Client: The target is the FAD assembly factor SdhE from Pseudomonadota: MTEIQFKRARWRSRRGMRELDVLLNRFIDTHYKDLSAVTRNAFDALLKESDIDLYAWLTGRTAPSNAEFRLLVALIRGCSN

My starting design is a 91-residue minibinder: SDEEIMEEIKSQFKLALKVRKKASLEKAIEIMEALLEHALEMKLKRLFREVRSKGGSYSKREVREAIRKIEGEMRGLRREFKRRLREKAAQ

Computed backbone of the complex, before any changes:
């Protein structure tokens, strides 16, 4: 994992929605550098999803159909205070 | 490969344990269920890819037994994760 990849993830996590920004940045700052390459790539793919989907998933209103995305969402939600 | 999948499951298990330290019990259970579901999916996809390959001639009986073995592994992971949750709660 490179510092460029980390900074790119942080930049992409800024969605302009306060609740999403807090959740995503907390997870990234705490755990992103410790992710396996496979899980990190899946996280990067998750950040390409729409703000509407991410909001619904991270607030628990809906769940992604992809099992790997469901794991990531559960982990991100687990980091919330 | 089987080794790569097992390493990824181990990595995800360690990550889940780190995240759950500060998570509520409800959130920790959600993480556990999602972890097990994804691990099961990875193991089953690997099995069916192997069955499909020319070098992996399997009877229906052998496939069923392989699936039962994978399900047993998932039950083992669940028991271990729950043990870690009970240890956290006992502090």
């Amino acid at each position: 994992m490179t510092e460029i990849q980390f900074k790119r993830a942080r930049w992409r996590s800024r969605r302009g929605m306060r609740e999403l920004d807090v959740l995503l940045n907390r997870f990234i700052d705490t755990h992103y550098k410790d992710l396996s390459a496979v899980t990190r790539n899946a996280f990067d793919a998750l950040l390409k999803e729409s703000d509407i989907d991410l909001y619904a998933w991270l607030t628990g209103r809906t769940a992604p159909s992809n099992a790997e995305f469901r794991l990531l969402v559960a982990l991100i939600r687990g980091c919330s205070n | 490969s089987d080794e790569e999948i097992m390493e990824e499951i181990k990595s995800q298990f360690k990550l889940a344990l780190k995240v759950r330290k500060k998570a509520s019990l409800e959130k920790a259970i959600e993480i556990m269920e999602a972890l097990l579901e994804h691990a099961l999916e990875m193991k089953l996809k690997r099995l069916f890819r192997e069955v499909r390959s020319k070098g992996g001639s399997y009877s229906k009986r052998e496939v069923r037994e392989a699936i039962r073995k994978i399900e047993g592994e998932m039950r083992g992971l669940r028991r271990e994760f729950k043990r870690r949750l009970r240890e956290k709660a006992a502090q």

Where does it sit?

Consultant: The structures and binding effects here are all computed, not measured. The binder's first two helices lie across a mostly helical site. Its L15, V19, I31, A34 and L35 cover a patch formed by the target's H31, L35, L71, A74, L75, G78 and C79. Around the rim, the binder's K18, E30 and E37 form salt bridges with the target's D34, R77 and R70, respectively.

Client: Is the E8A variant worse at binding than the starting design?

Consultant: Yes, it is predicted to be far worse. The binder's E8, on helix 1, hydrogen-bonds to the target's S36 and T39 and rests against V38. Alanine cannot make those bonds, and the variant has no reliable binding pose.

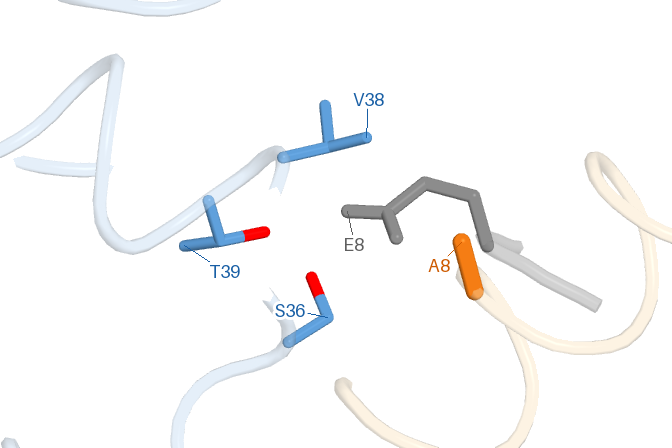
E8A overlaid on the earlier design's pose near target S36, V38 and T39, with the old side chain gray, the new one orange and target residues blue. Each close-up shows one of several predicted models, with close polar atoms joined by dashes; the text follows the consensus of the predictions, so the two can differ.

Client: If we swap in E37R, does the binder hold on any differently?

Consultant: Yes, it loses much of its predicted hold. The binder's E37, on helix 2, pairs with the target's R70. Arginine puts positive charge opposite positive charge, which probably explains why no convincing complex forms.

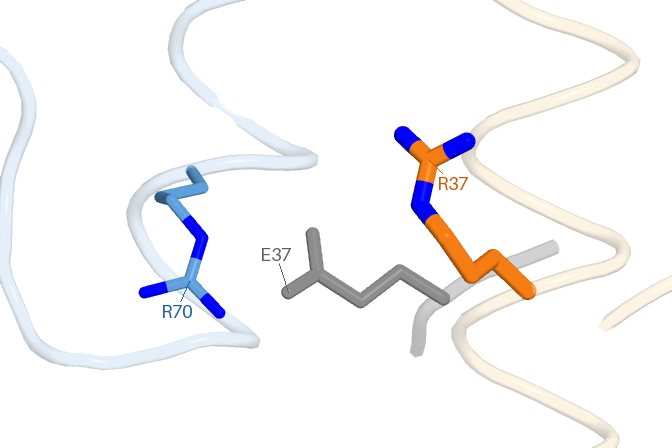
E37R with target R70.

Client: We are deciding what to keep, so should I31M bind worse?

Consultant: Yes, far worse in the prediction. The binder's I31, on helix 2, sits against the target's A74 and L75, while the methionine variant has no dependable pose. Both residues are hydrophobic, so the compact, branched shape of isoleucine may be what matters.

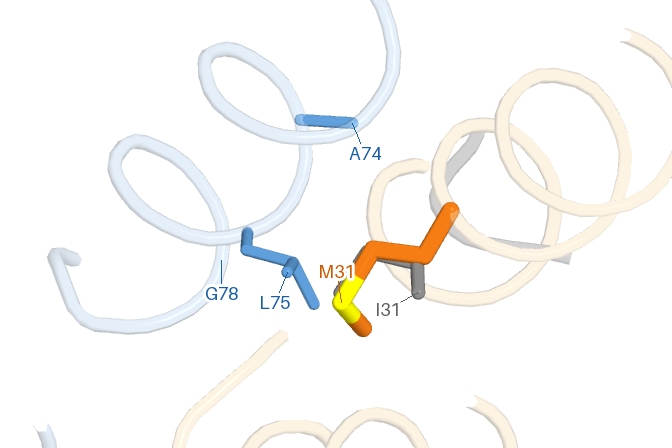
I31M with target A74, L75 and G78.

Client: Does V19I improve binding, or is it a liability?

Consultant: It improves predicted binding, and this variant becomes the working design. The binder's V19, on helix 1, touches the target's H31, L75, G78 and C79. Isoleucine keeps these and also reaches the target's F27, while the binder's K18 now leans on target H31. The extra carbon seems to fill spare room without giving up valine's branching.

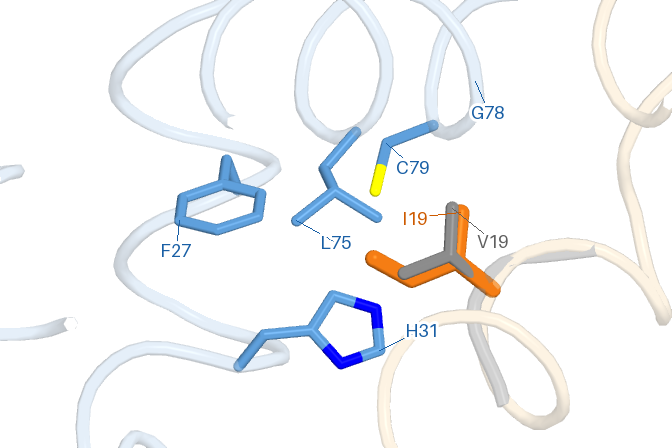
V19I with target F27, H31, L75, G78 and C79.

Client: With I19 in place, is E8A an improvement or a regression?

Consultant: A large predicted regression. The groups that bond to the target's S36 and T39 are gone, and again the pose is uncertain. Better packing at binder position 19 apparently cannot compensate.

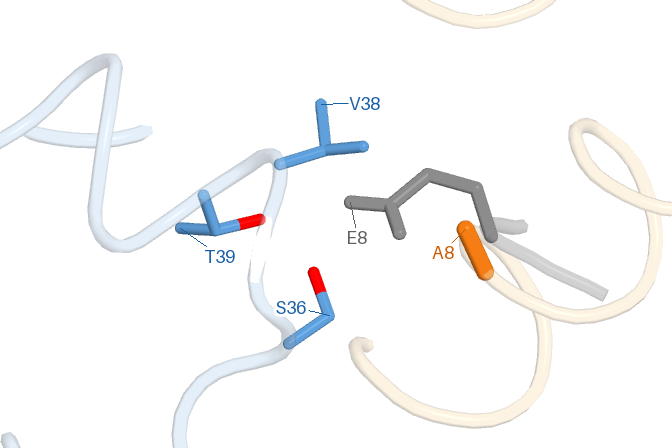
E8A with target S36, V38 and T39.

Client: True or false: K22N would cost the binder some binding.

Consultant: True, the predicted loss is large. Neither lysine nor asparagine at this spot on binder helix 1 keeps steady contact with the target, so the contacts don't explain it. Asparagine is less comfortable in helices, which might contribute.

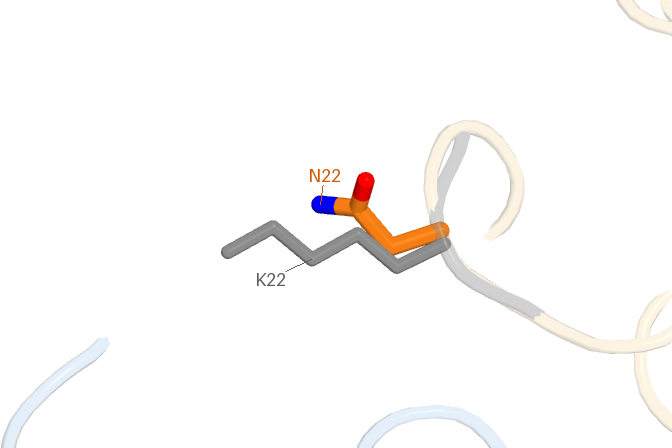
K22N, with no target residue close enough to draw.

Client: Is L15F worse at binding than the working design?

Consultant: Yes, it is predicted to be much worse. The binder's L15, on helix 1, nestles among the target's H31, L35 and L75. With phenylalanine no clear pose emerges, suggesting that a rigid ring is too bulky for that space.

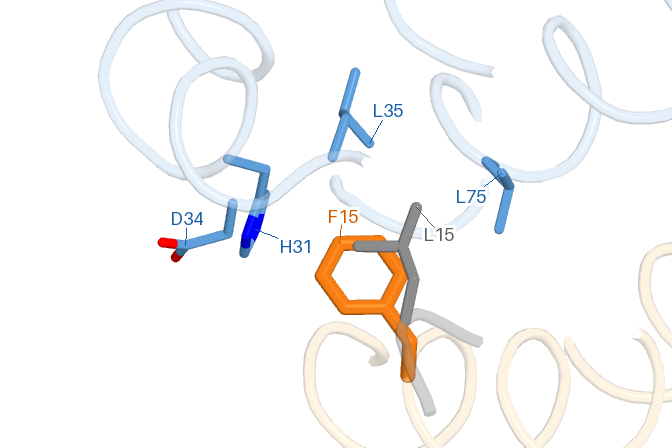
L15F with target H31, D34, L35 and L75.

Client: If we swap in K27Q and H38F together, does the hold change?

Consultant: Yes, the modelled hold weakens. Both are on binder helix 2. K27 puts a positive charge near the target's R77; glutamine removes it and hydrogen-bonds to the R77 backbone, keeping the contacts with G78 and S80. The binder's H38 touches the target's A67, E68 and L71, and phenylalanine loses A67. That looks the likelier cost, but this pair cannot separate the effects.

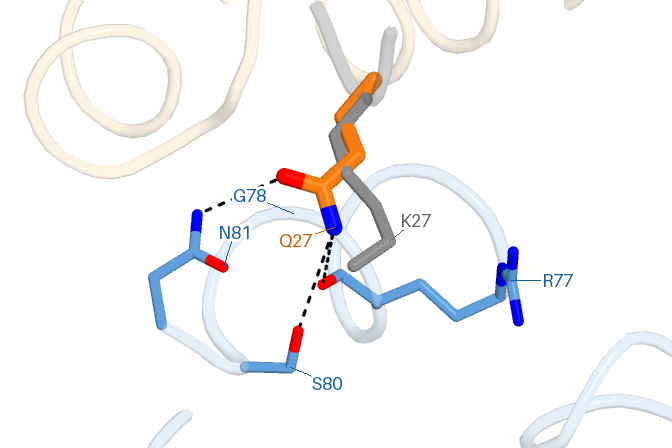
K27Q with target R77, G78, S80 and N81.

Client: Should we expect E33D with H38F to bind worse than the working design?

Consultant: Yes, the prediction is far worse, with no trustworthy pose. The binder's E33, on helix 2, has no lasting target contact, though aspartate tends to weaken helices. Phenylalanine removes histidine's polar ring from beside the target's A67, E68 and L71. Either substitution, or both, could be responsible.

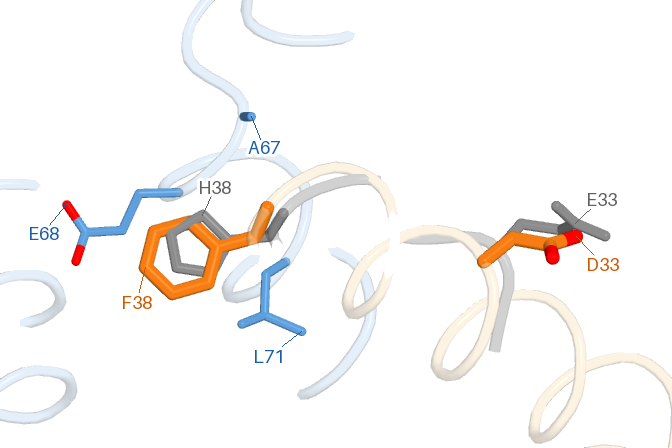
H38F and E33D with target A67, E68 and L71.

Client: Is E8A combined with K27Q a help or a liability?

Consultant: A serious liability, as computed, and no settled pose results. Glutamine removes the like charge near the target's R77, but alanine gives up the bonds to its S36 and T39. E8A alone already does comparable damage, so we learn little about K27Q.

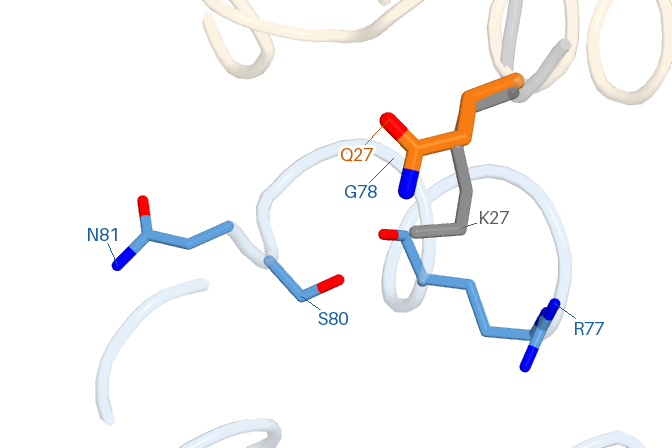
K27Q overlaid on the earlier design's pose near target R77, G78, S80 and N81.

Client: Is K27Q with L36A an improvement or a regression?

Consultant: A predicted improvement, so both join I19 in the working design. The binder's Q27 hydrogen-bonds to the target's R77 backbone, S80 and now N81, and still lies against G78. A neutral amide plausibly suits a spot where lysine faced another positive charge. Position 36, on binder helix 2, makes no steady target contact as leucine or alanine. It could still act indirectly, so the credit belongs to the pair.

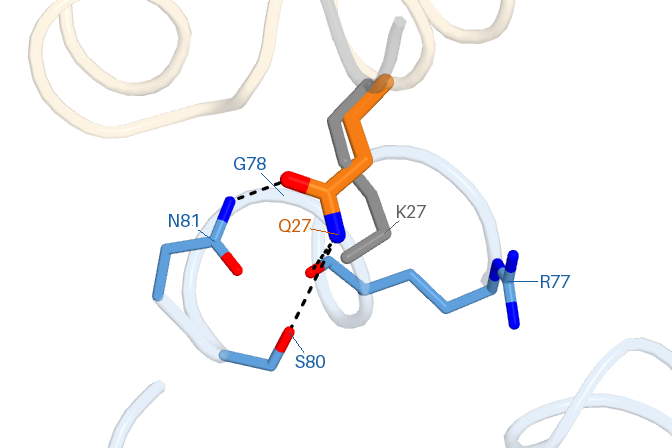
K27Q with target R77, G78, S80 and N81.

Client: True or false: H38F with M42L would cost some binding.

Consultant: True, a great deal is predicted to be lost. The binder's F38 keeps the target's E68 and L71 but misses A67, and position 42 on helix 2 stays off the target with either residue. Elsewhere, binder L15 loses target L75 and binder Q27 loses its bond to target S80, hinting at a shifted fit. Every variant with H38F has fared worse, though always alongside another substitution.

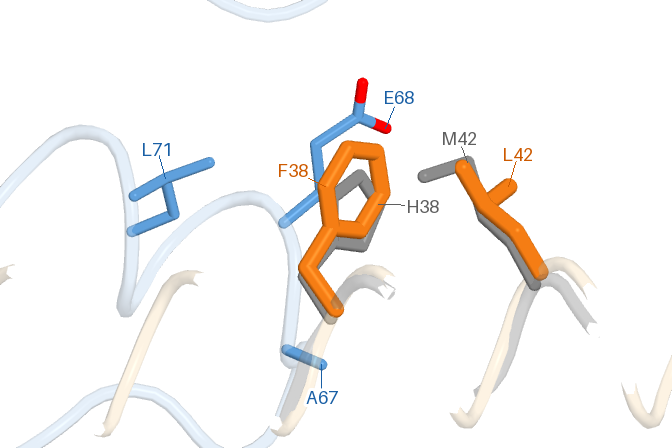
H38F and M42L with target A67, E68 and L71.

Client: Is the variant with K45R and E71K worse at binding?

Consultant: No, predicted binding is comparable, and the working design stays as it is. Binder positions 45, on helix 2, and 71, on helix 3, have no regular target contact before or after. That may be why the pair is tolerated despite a charge reversal.

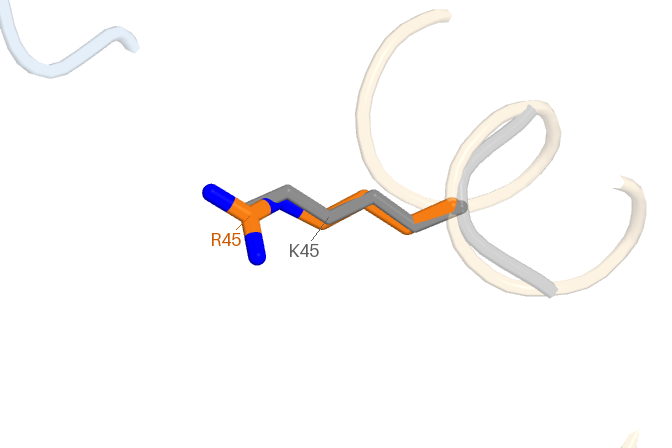
K45R, with no target residue close enough to draw.

Client: If we swap in L35Y, does the binder hold on differently?

Consultant: Yes, its predicted hold drops sharply. The binder's L35, on helix 2, presses against the target's L71. Tyrosine brings a large ring and a polar hydroxyl to that leucine pairing, and probably fits poorly, since the pose becomes unreliable.

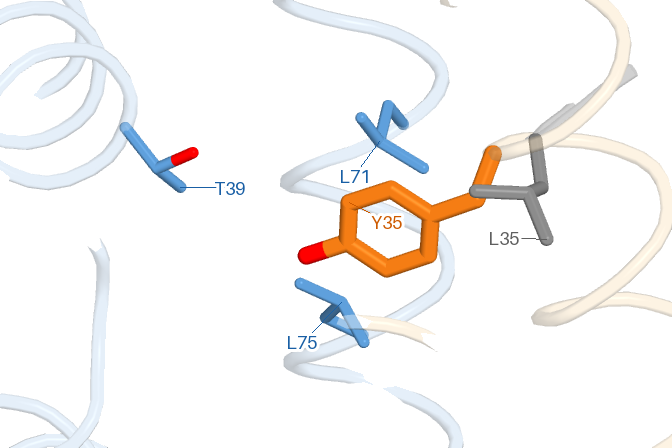
L35Y with target T39, L71 and L75.

Client: Should E8A bind worse on the present working design?

Consultant: Yes, worse in the prediction, though less severely than before. This time a pose survives: the binder's A8 still touches the target's V38, but the hydrogen bonds to S36 and T39 are gone. That points to those bonds as the glutamate's main contribution.

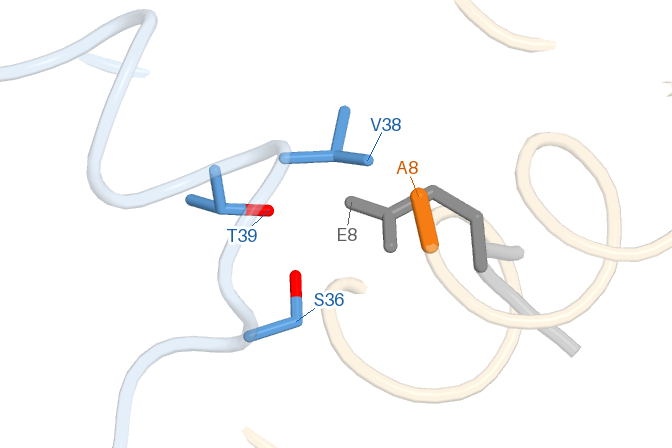
E8A with target S36, V38 and T39.

Client: Does S24R improve binding, or is it a liability?

Consultant: It's a predicted liability. The binder's S24, in the loop between helices 1 and 2, only grazes the target's N81, and arginine finds no steady partner. So faint a contact hardly explains the loss; the small serine may suit the turn better.

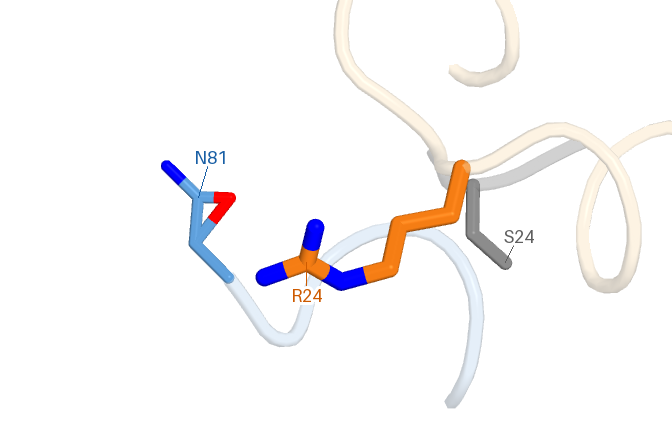
S24R with target N81.

Client: Is Q27E an improvement or a regression?

Consultant: A large regression, by the prediction. Glutamate at binder position 27 keeps the target's G78 and N81 but loses the hydrogen bonds to the R77 backbone and S80. An acid might look attractive near arginine, yet no salt bridge appears. Glutamine can donate hydrogen bonds where a carboxylate only accepts them, which is probably the key difference.

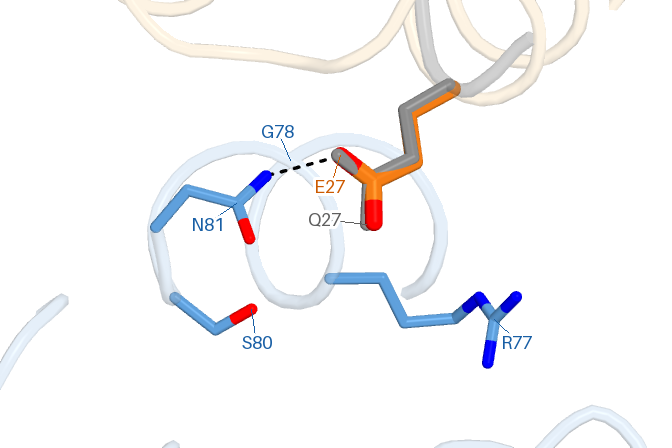
Q27E with target R77, G78, S80 and N81.

Client: True or false: F48R would cost some binding.

Consultant: True, predicted binding falls steeply. Position 48, on binder helix 2, has no steady target contact with either residue, so the interface offers no explanation. Replacing an aromatic ring with a charge may disturb the binder's own packing.

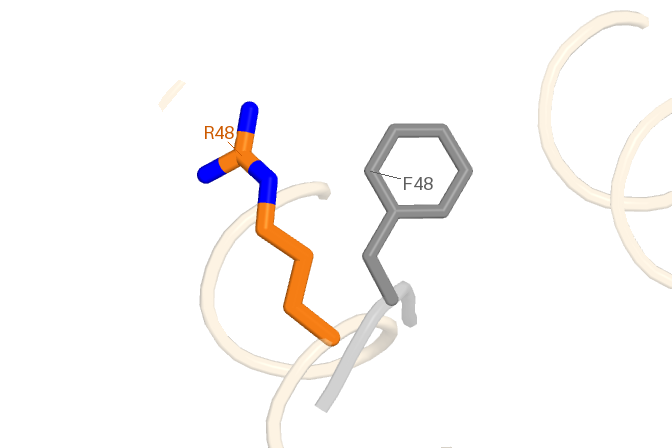
F48R, with no target residue close enough to draw.

Client: Is E8Y worse at binding than the working design?

Consultant: Yes, it is predicted to be far worse, with no credible pose. Tyrosine can hydrogen-bond, but its bulky ring probably cannot present the hydroxyl to the target's S36 and T39 as glutamate presents its carboxylate.

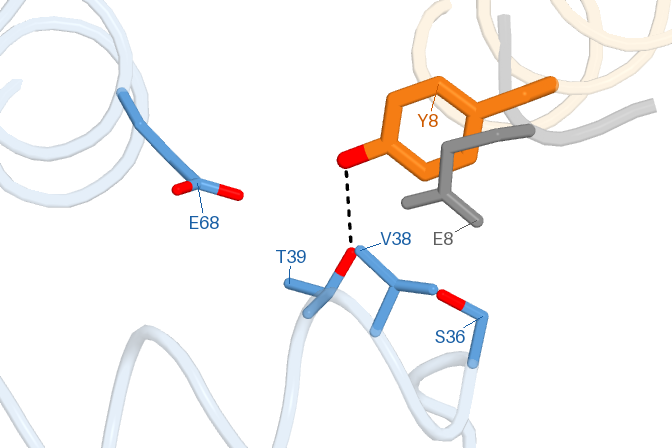
E8Y with target S36, V38, T39 and E68.

Client: Which design comes out best overall?

Consultant: The one carrying V19I, K27Q and L36A: SDEEIMEEIKSQFKLALKIRKKASLEQAIEIMEALAEHALEMKLKRLFREVRSKGGSYSKREVREAIRKIEGEMRGLRREFKRRLREKAAQ

It is predicted to bind far better than the start, with a confidently modelled interface. In this model the binder's Q12 also hydrogen-bonds to the target's T39, while I19 no longer shows the contact with target F27.

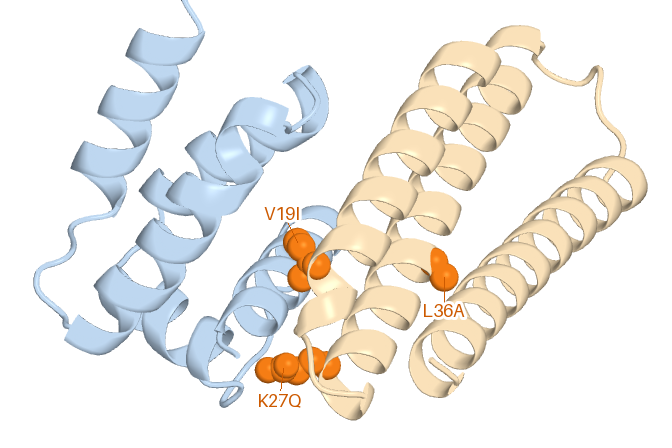
The whole final complex, with the target pale blue, the binder pale orange and side chains that differ from the start as orange spheres.

Client: So what does this target want from a binder?

Consultant: The predictions favor branched aliphatic side chains over the target's H31, L35, L71, A74 and L75: leucine at binder positions 15 and 35, and isoleucine at 19 and 31. They disfavor aromatic rings at 15 and 35, and methionine at 31.

At the rim, they favor binder E8 for the target's S36 and T39, binder E37 for its R70, and a neutral amide at 27 for its R77 backbone, S80 and N81, though glutamine's gain comes paired with L36A. Histidine looks the safer choice at binder position 38. The salt bridges from binder K18 and E30 persist but are untested.

They argue against alanine or tyrosine at binder position 8, arginine at 37 and glutamate at 27. They also favor leaving the binder's K22, S24 and F48 alone, since even residues with little or no target contact can matter to predicted binding.